# An antibody Fv against a helical surface of Rpo4

An isoleucine stood out among the charged side chains of this site, offering a hydrophobic foothold on a largely polar, helical surface. It belonged to the target, DNA-directed RNA polymerase subunit Rpo4 from unclassified Theionarchaea.

Target sequence: MVGKRIRKREPLTLSEVKEILSSRRDIGELLYEQGIALDHARKFARLNLEDAQNLVKELTEAGVREDLACKLADIFPQSVQEIHMLFSKERFTADPKELEKIMAIIEKYGES

The binder was an antibody Fv with the starting sequence: VH: EVQLVQSGAEVKKPGESLKISCKGSGYSFTIYIIAWVRQMPGKGLEWMGMIFPLNSETRYSPSFQGQVTISADKSITTAYLQWSSLKASDTAMYYCARRGDGQIPAYAYWGQGTLVTVSS VL: DIVMTQTPLSSPVTLGQPASISCRSSQSLVDSDGDTRLSWLQQRPGQPPRLLIYKASNRYSGVPDRFSGSGAGTDFTLKISRVEAEDVGVYYCMQSLQLPRTFGGGTKVEIK

This is the structural model for those sequences.
């Protein structure tokens, strides 16, 4: 057996967590923490998987750090003010024009 | 649209190796389990095993453990079912299937099937 | 392994009349969330299986409302309220509570 391997950590949306843990539960019992995470994701994921992934991709192409793009997809803000509050909490800076661009991208996914 | 497209029919002799494929498209391949299901001529459905492409974790039915190998190539969104040495009793239709989205713990998506015929 | 027992083996039905298919599992199919991990598949002649019902009673997208599932615990029923020519085929129950997944032996529905 080869020794310990370093694993890449990638941020996930709640929609992805929901699908991954639902699939993993098909293999066997979830760990306690995973069960809590699945329950949370089922309750709070706002976008379907495809839309969440597409939104994250567009946000990262627009310059948003991937972990913040995932949080935006999860929170699914309704205003520039909400985006600004998230970024301030995460110590990420974007000027007003960038915030408006980000909000415009998010709005494309809100029609349903 | 979620699609599972399987490789074409195979005619083989006992003792030959074989690898058949199931290409998934229209969805995030790595986060959904793909299962393989056998249907012998005129018979019912048998679950053979599965793979979770995210981490390559596999599980096999006891009836098929050691008889086949299930694998996946994430870069081309393809799952595989493989025999190192075919037997006449491996003659069957083989399907790949994917679970439904989210709350659907059932096989919602099916490939068209790959007919494998093993005869002298 | 969970044994799934289907009856009848064959169900010849007059067009427009109801059909009823029974499935019994060797143990309860209720998971830790309280969901019943029982599904019904239809296999028309020469075609792959098609999902009809999941969680014992939920119709999958695109399945006509003449198909209904019922039951709990270990005893399950698939009903076709008015059999149409396109309903000819073999019907399977499947459990997804544990690995390996297991199927019933199938019930052939045909027009007499």
């Amino acid at each position: 057996m080869v020794g310990k391997r370093i694993r890449k950590r990638e941020p996930l949306t709640l929609s992805e967590v929901k699908e991954i843990l639902s699939s993993r539960r098909d293999i066997g019992e979830l760990l306690y923490e995973q069960g809590i995470a699945l329950d949370h994701a089922r309750k709070f994921a706002r976008l379907n998987l495809e839309d969440a992934q597409n939104l994250v991709k567009e946000l990262t192409e627009a310059g948003v750090r991937e972990d913040l793009a995932c949080k935006l997809a999860d929170i699914f803000p309704q205003s520039v003010q909400e985006i600004h509050m998230l970024f301030s909490k995460e110590r990420f800076t974007a000027d007003p024009k960038e915030l408006e661009k980000i909000m415009a991208i998010i709005e494309k996914y809100g029609e349903s | 649209e979620v699609q599972l497209v399987q490789s074409g029919a195979e005619v083989k002799k006992p003792g030959e190796s074989l690898k058949i494929s199931c290409k998934g498209s229209g969805y995030s391949f790595t986060i959904y389990i793909i299962a393989w299901v056998r249907q012998m001529p005129g018979k019912g459905l048998e679950w053979m095993g599965m793979i979770f492409p995210l981490n390559s974790e596999t599980r096999y039915s006891p009836s098929f453990q050691g008889q086949v190998t299930i694998s996946a190539d994430k870069s081309i969104t393809t799952a595989y079912l493989q025999w190192s040495s075919l037997k006449a009793s491996d003659t069957a239709m083989y399907y790949c299937a994917r679970r439904g989205d989210g709350q659907i713990p059932a096989y919602a998506y099916w490939g068209q099937g790959t007919l494998v015929t093993v005869s002298s | 392994d969970i044994v799934m027992t289907q009856t009848p083996l064959s169900s010849p039905v007059t067009l427009g009349q109801p059909a009823s298919i029974s499935c019994r599992s060797s143990q309860s199919l209720v998971d830790s969330d309280g969901d019943t991990r029982l599904s019904w598949l239809q296999q028309r002649p020469g075609q792959p299986p098609r999902l009809l019902i999941y969680k014992a009673s939920n119709r999958y997208s695109g399945v006509p409302d003449r198909f209904s599932g019922s039951g709990a615990g270990t005893d399950f029923t698939l009903k076709i309220s008015r059999v149409e020519a396109e309903d000819v085929g073999v019907y399977y129950c499947m459990q997804s509570l544990q690995l390996p997944r297991t199927f019933g032996g199938g019930t052939k529905v045909e027009i007499k």

All structures and effects on binding described here were computed, and none was measured. Numbering runs sequentially along each chain, without an antibody scheme. Binder residues are labelled heavy or light, and unlabelled residues belong to the target.

In the starting model, that isoleucine, Ile27, lay against heavy Ile33, heavy Met50, heavy Phe52, heavy Glu57, heavy Arg59 and light Leu99. Its neighbour Asp26 formed salt bridges with heavy Arg99, light Arg37 and light Arg101. The heavy chain also covered Glu19, while the light chain faced Arg25, Asp39 and Arg42.

## The contacts around Glu19 and Asp39

The first candidate, heavy p.Tyr32Phe + light p.Asp33Tyr, was predicted to bind more tightly than the starting design and became the baseline, the design on which further changes were made. Heavy Phe32 gave up a hydrogen bond to Glu19 but still rested against Glu19 and Leu49. Light Asp33 had paired with Arg25 and Arg42 while lying near the like-charged Asp39. The tyrosine instead packed against Arg25, Leu38 and Arg42 and hydrogen-bonded to Asp39. A neutral, polar ring plausibly suited this patch of mixed charge, although the two changes were not separated.

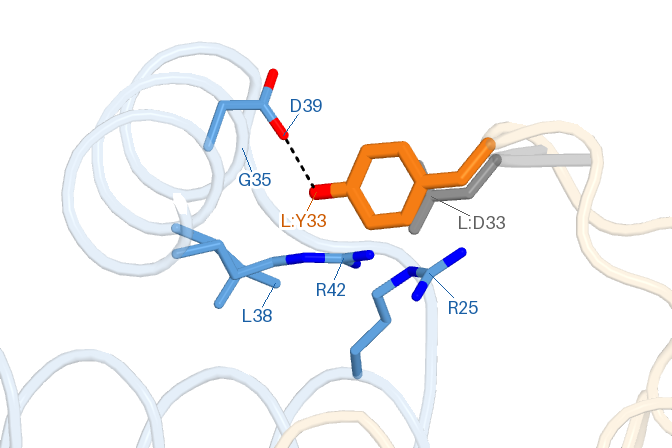
Light p.Asp33Tyr is shown with the old side chain in gray, the new one in orange, and target Arg25, Leu38, Asp39 and Arg42 in blue. In every panel, a dashed line is a polar contact in that particular model; the text goes by what most predictions agree on, which may be fewer bonds.

Heavy p.Asp101Asn + heavy p.Gly102Ser was predicted to stabilize the complex further, and both changes entered the baseline. Heavy Asp101 had placed a negative charge beside Glu19, whereas the asparagine only grazed it. Heavy Ser102 kept the backbone hydrogen bond to Glu19 and added one from its side chain, though the bond to Ser22 disappeared. Heavy Arg99 also gained a salt bridge to Glu19. Together, the changes probably replaced repulsion with polar partners for this glutamate.

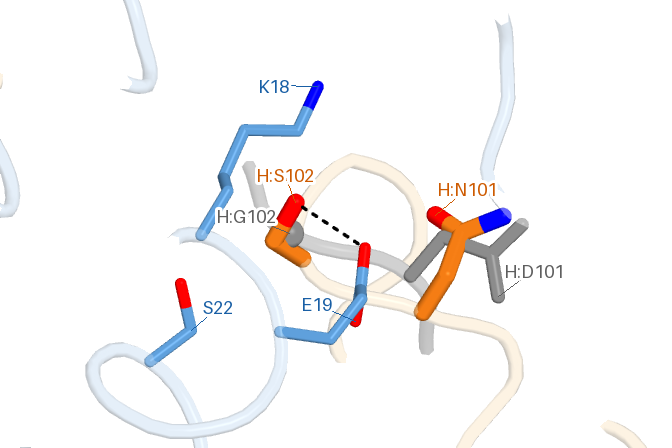
Heavy p.Asp101Asn and heavy p.Gly102Ser are shown with target Lys18, Glu19 and Ser22.

## The rim near Arg24 and the outlying light chain

Heavy p.Asn55Asp + light p.Leu97Ile left predicted binding about the same and was not retained. Heavy position 55, previously without a persistent contact, formed a salt bridge with Arg24, while the bridge from heavy Arg99 to Glu19 was lost. Neither side chain at light position 97 engaged the target consistently.

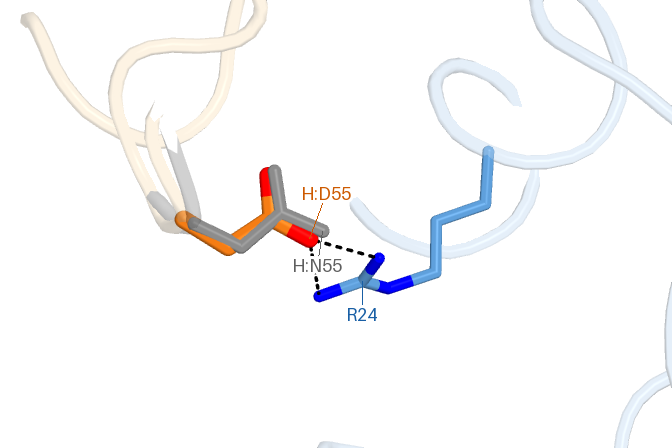
Heavy p.Asn55Asp is shown beside target Arg24.

Heavy p.Asn55Asp + light p.Ser96Thr also matched the baseline in silico without replacing it. The Arg24 bridge reappeared, and heavy Arg59 gained a hydrogen bond to the Ile27 backbone, but light position 96 stayed out of regular contact. The new charge pair may have done little more than repay the cost of displacing water.

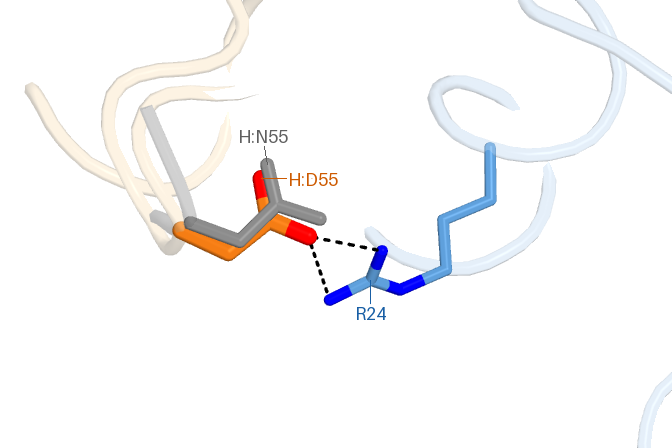
Heavy p.Asn55Asp is shown in this candidate with target Arg24.

Light p.Tyr60Phe + light p.Leu97Ile was an equivalent predicted binder and was set aside. Neither position had a lasting target contact before or after. Glu19 lost its packing with heavy Phe32 and its bridge to heavy Arg99, at no evident cost.

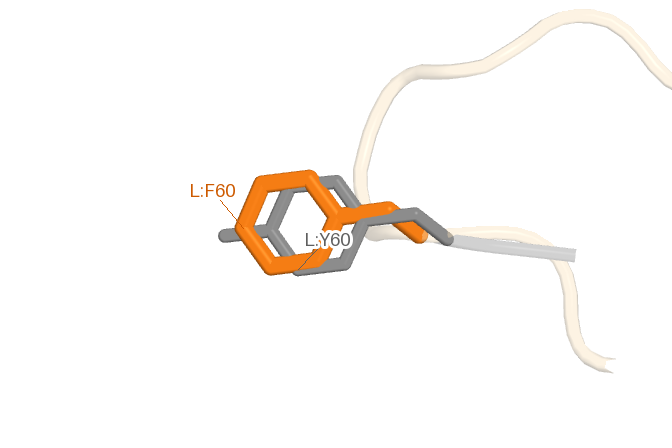
Light p.Tyr60Phe is shown with no target residue near enough to be drawn.

## The surroundings of Arg25, Asp26 and Ile27

Heavy p.Glu57Leu + light p.Arg101Tyr made no appreciable difference to predicted binding, so the baseline stood. The leucine preserved packing against Ile27 and reached Glu29, and heavy Arg59 hydrogen-bonded to the Ile27 backbone. Light Tyr101 merely brushed Asp26, where the arginine had formed a salt bridge. Either that bridge was dispensable or the gains offset its loss.

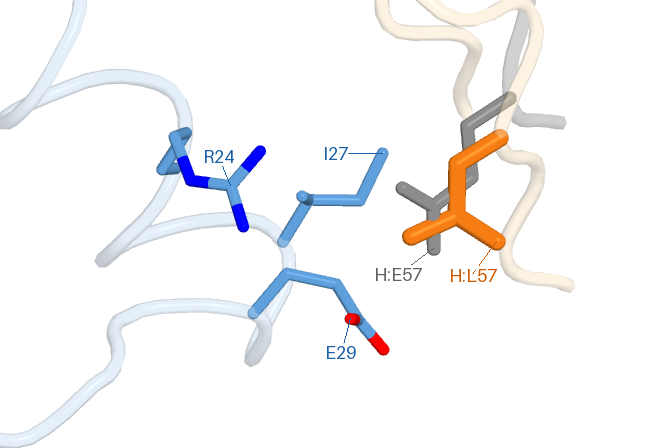
Heavy p.Glu57Leu is shown with target Arg24, Ile27 and Glu29.

Heavy p.Arg59Lys + light p.Asp31Ala was predicted to diminish binding and was dropped. The lysine lay against Ile27 as the arginine had, while the alanine gave up a marginal contact with Arg25. Also lost were the hydrogen bond from light Ser32 to Arg25, the packing of light Tyr33 against Leu38, and the bridge from heavy Arg99 to Glu19. Light Asp31 may have helped position its loop, though a cost from the lysine could not be excluded.

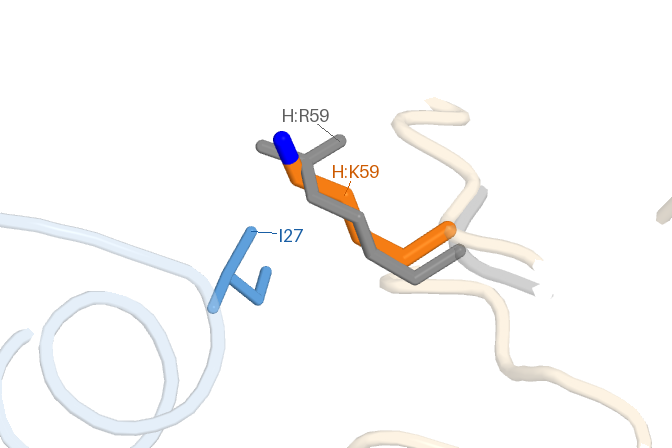
Heavy p.Arg59Lys is shown next to target Ile27.

Heavy p.Phe52Thr + light p.Arg37Asn underperformed the baseline in silico and was discarded. The phenylalanine had spanned Ser23, Arg24 and Ile27, and the arginine had bridged to Asp26 despite lying near Arg25. Neither shorter replacement held a contact. Heavy Glu57 and heavy Arg59 also stopped packing against Ile27, although the latter found polar partners in Glu29 and the Ile27 backbone. The lost packing, the lost Asp26 bridge, or both could explain the decline.

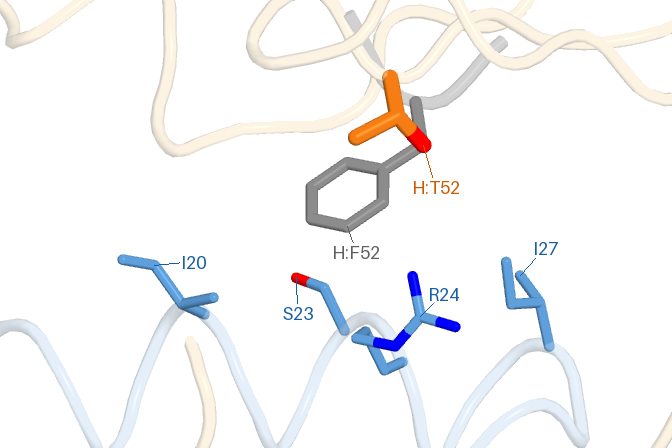
Heavy p.Phe52Thr is shown with target Ile20, Ser23, Arg24 and Ile27.

## Heavy CDR3 and light CDR1

Heavy p.Ser102Gly + light p.Tyr33Asp was predicted to bind far more weakly, and the baseline was kept. These reversions left heavy position 102 with only its backbone bond to Glu19, and exchanged the tyrosine's packing and Asp39 hydrogen bond for a salt bridge to Arg42. Heavy Arg99 also lost contact with Ser22, and light Arg101 lost its bridge to Asp26. Charge pairing was apparently a poor substitute for what the ring and the serine jointly supplied.

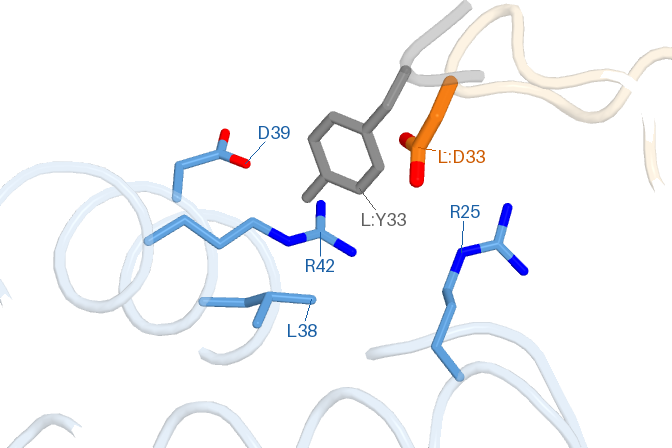
Light p.Tyr33Asp is shown with target Arg25, Leu38, Asp39 and Arg42.

Heavy p.Ser102Tyr + light p.Tyr33Phe was a poorer predicted binder and was not carried forward. Heavy Tyr102 packed against Lys18 and hydrogen-bonded to it, but held Glu19 only through the backbone. Light Phe33 preserved the ring's packing but lacked the hydroxyl for Asp39. Each change thus removed a side-chain hydrogen bond to a carboxylate, suggesting that at least one of these bonds mattered.

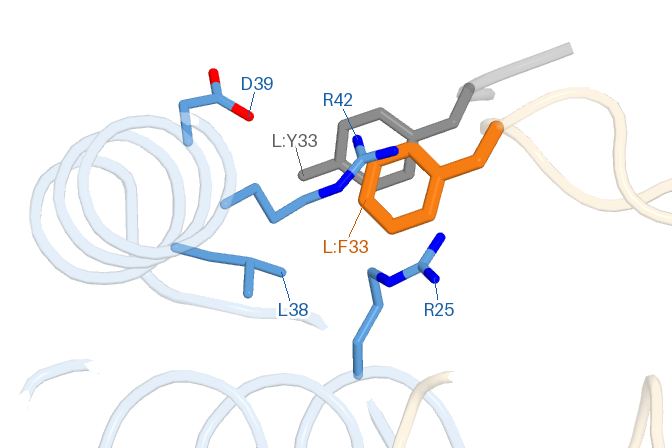
Light p.Tyr33Phe is shown among target Arg25, Leu38, Asp39 and Arg42.

## Light CDR3 and neighbouring positions

Light p.Leu97Ile alone was neutral in silico and was not adopted. As in the earlier pairings, neither isomer made a sustained contact with the target.

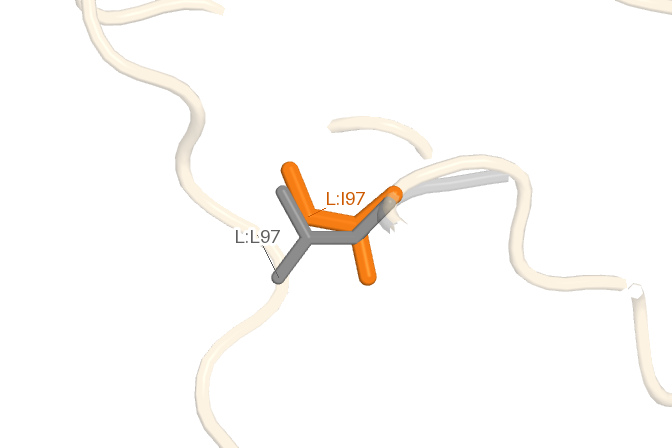
Light p.Leu97Ile is shown without target residues, none being close enough to draw.

Heavy p.Met50Val + heavy p.Gln103Asp was predicted to bind about as tightly as the baseline, which remained in place. The shorter valine largely withdrew from Ile27, while heavy position 103 traded a glancing contact with Arg42 for a salt bridge to Lys18. Heavy Ser102 also met Lys18, and heavy Arg99 released Glu19. Gains and losses may have cancelled, or each may have been small.

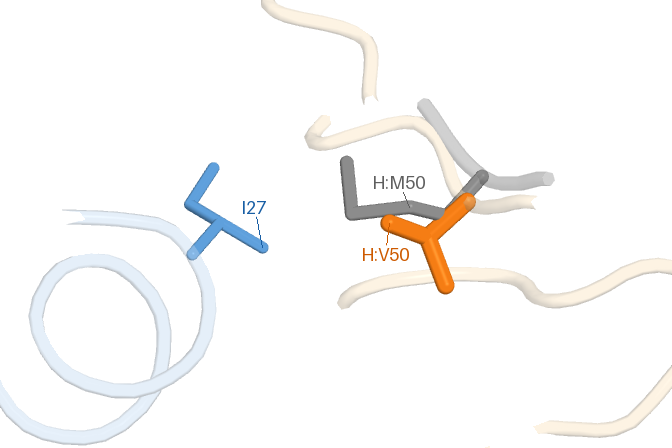
Heavy p.Met50Val is shown beside target Ile27.

Light p.Ser96Thr alone left the predicted stability of the complex essentially unchanged and was not kept. Neither residue engaged the target reliably. Elsewhere, light Tyr33 gained packing against Asp39, and the bridge from heavy Arg99 to Glu19 again lapsed.

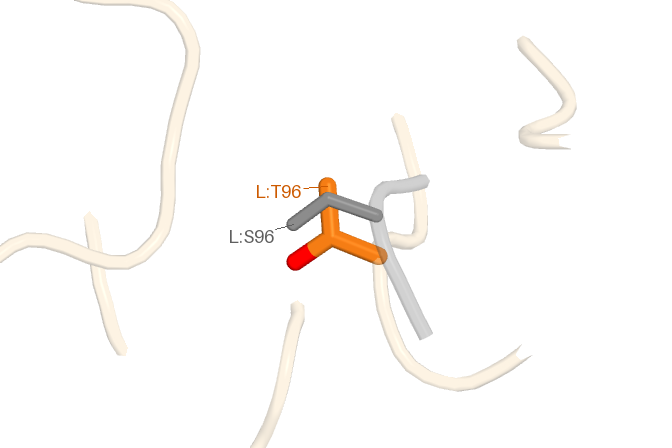
Light p.Ser96Thr is shown with no target residue within drawing distance.

Light p.Arg101Ser was predicted to boost binding and became the baseline. The serine gave up the salt bridge to Asp26 and made no lasting contact of its own. Heavy Arg99 gained packing against Asp26 while losing its Glu19 bridge, and heavy Phe32 no longer lay against Glu19. Because heavy Arg99 and light Arg37 already paired with Asp26, another arginine may have crowded the site with bulk and positive charge. This would fit the lack of gain with a bulky tyrosine here, although that change was never tested alone.

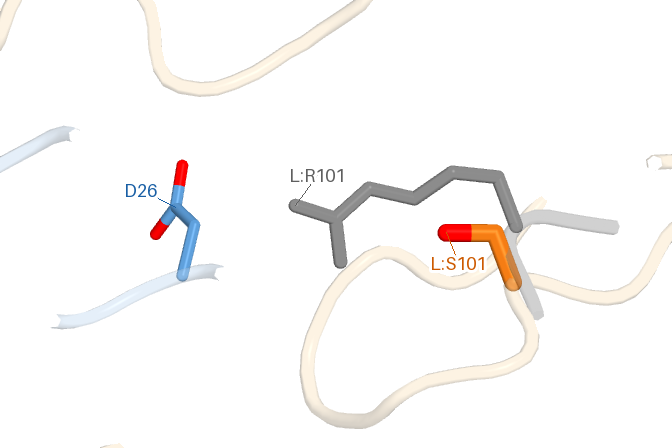
Light p.Arg101Ser is shown with target Asp26.

Light p.Tyr33His + light p.Leu99Ser was predicted to destabilize the complex relative to this baseline and was rejected. The histidine kept the tyrosine's packing partners and its bond to Asp39, and added a hydrogen bond to Arg25. The serine scarcely reached Ile27, which the leucine had covered. Lost hydrophobic contact was the more visible explanation, but the smaller ring might also have contributed.

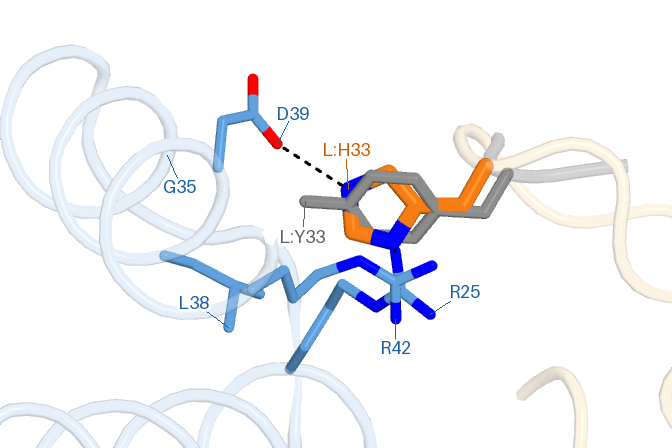
Light p.Tyr33His is shown with target Arg25, Leu38, Asp39 and Arg42.

## The interface as a whole

The best design carried heavy p.Tyr32Phe + heavy p.Asp101Asn + heavy p.Gly102Ser + light p.Asp33Tyr + light p.Arg101Ser. It was a far better predicted binder than the starting Fv, and its interface was modelled with moderate confidence.

Final sequence: VH: EVQLVQSGAEVKKPGESLKISCKGSGYSFTIFIIAWVRQMPGKGLEWMGMIFPLNSETRYSPSFQGQVTISADKSITTAYLQWSSLKASDTAMYYCARRGNSQIPAYAYWGQGTLVTVSS VL: DIVMTQTPLSSPVTLGQPASISCRSSQSLVDSYGDTRLSWLQQRPGQPPRLLIYKASNRYSGVPDRFSGSGAGTDFTLKISRVEAEDVGVYYCMQSLQLPSTFGGGTKVEIK

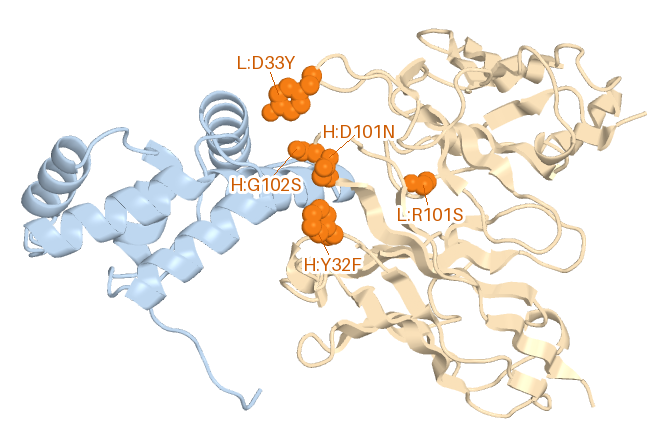
The whole final complex is shown with the target in pale blue, the binder in pale orange, and side chains that differ from the start as orange spheres.

The predictions favored large hydrophobic side chains around Ile27, notably heavy Phe52 and light Leu99. At Asp26 they favored salt bridges from heavy Arg99 and light Arg37, with a small, neutral serine at light position 101, the only gain traced to a single change. Near Glu19, the preferred combination was neutral and polar, with asparagine at heavy position 101 and serine at heavy position 102. The patch formed by Arg25, Leu38, Asp39 and Arg42 was best served by light Tyr33, which could both pack and hydrogen-bond, with light Asp31 retained nearby.

With the caveat that most changes came in pairs, the predictions argued against placing acidic side chains beside Glu19 or Asp39, removing the hydroxyls of heavy Ser102 and light Tyr33, or shrinking heavy Phe52 or light Leu99. Candidates with extra salt bridges at the rim, or conservative changes outside the contact surface, brought no predicted benefit.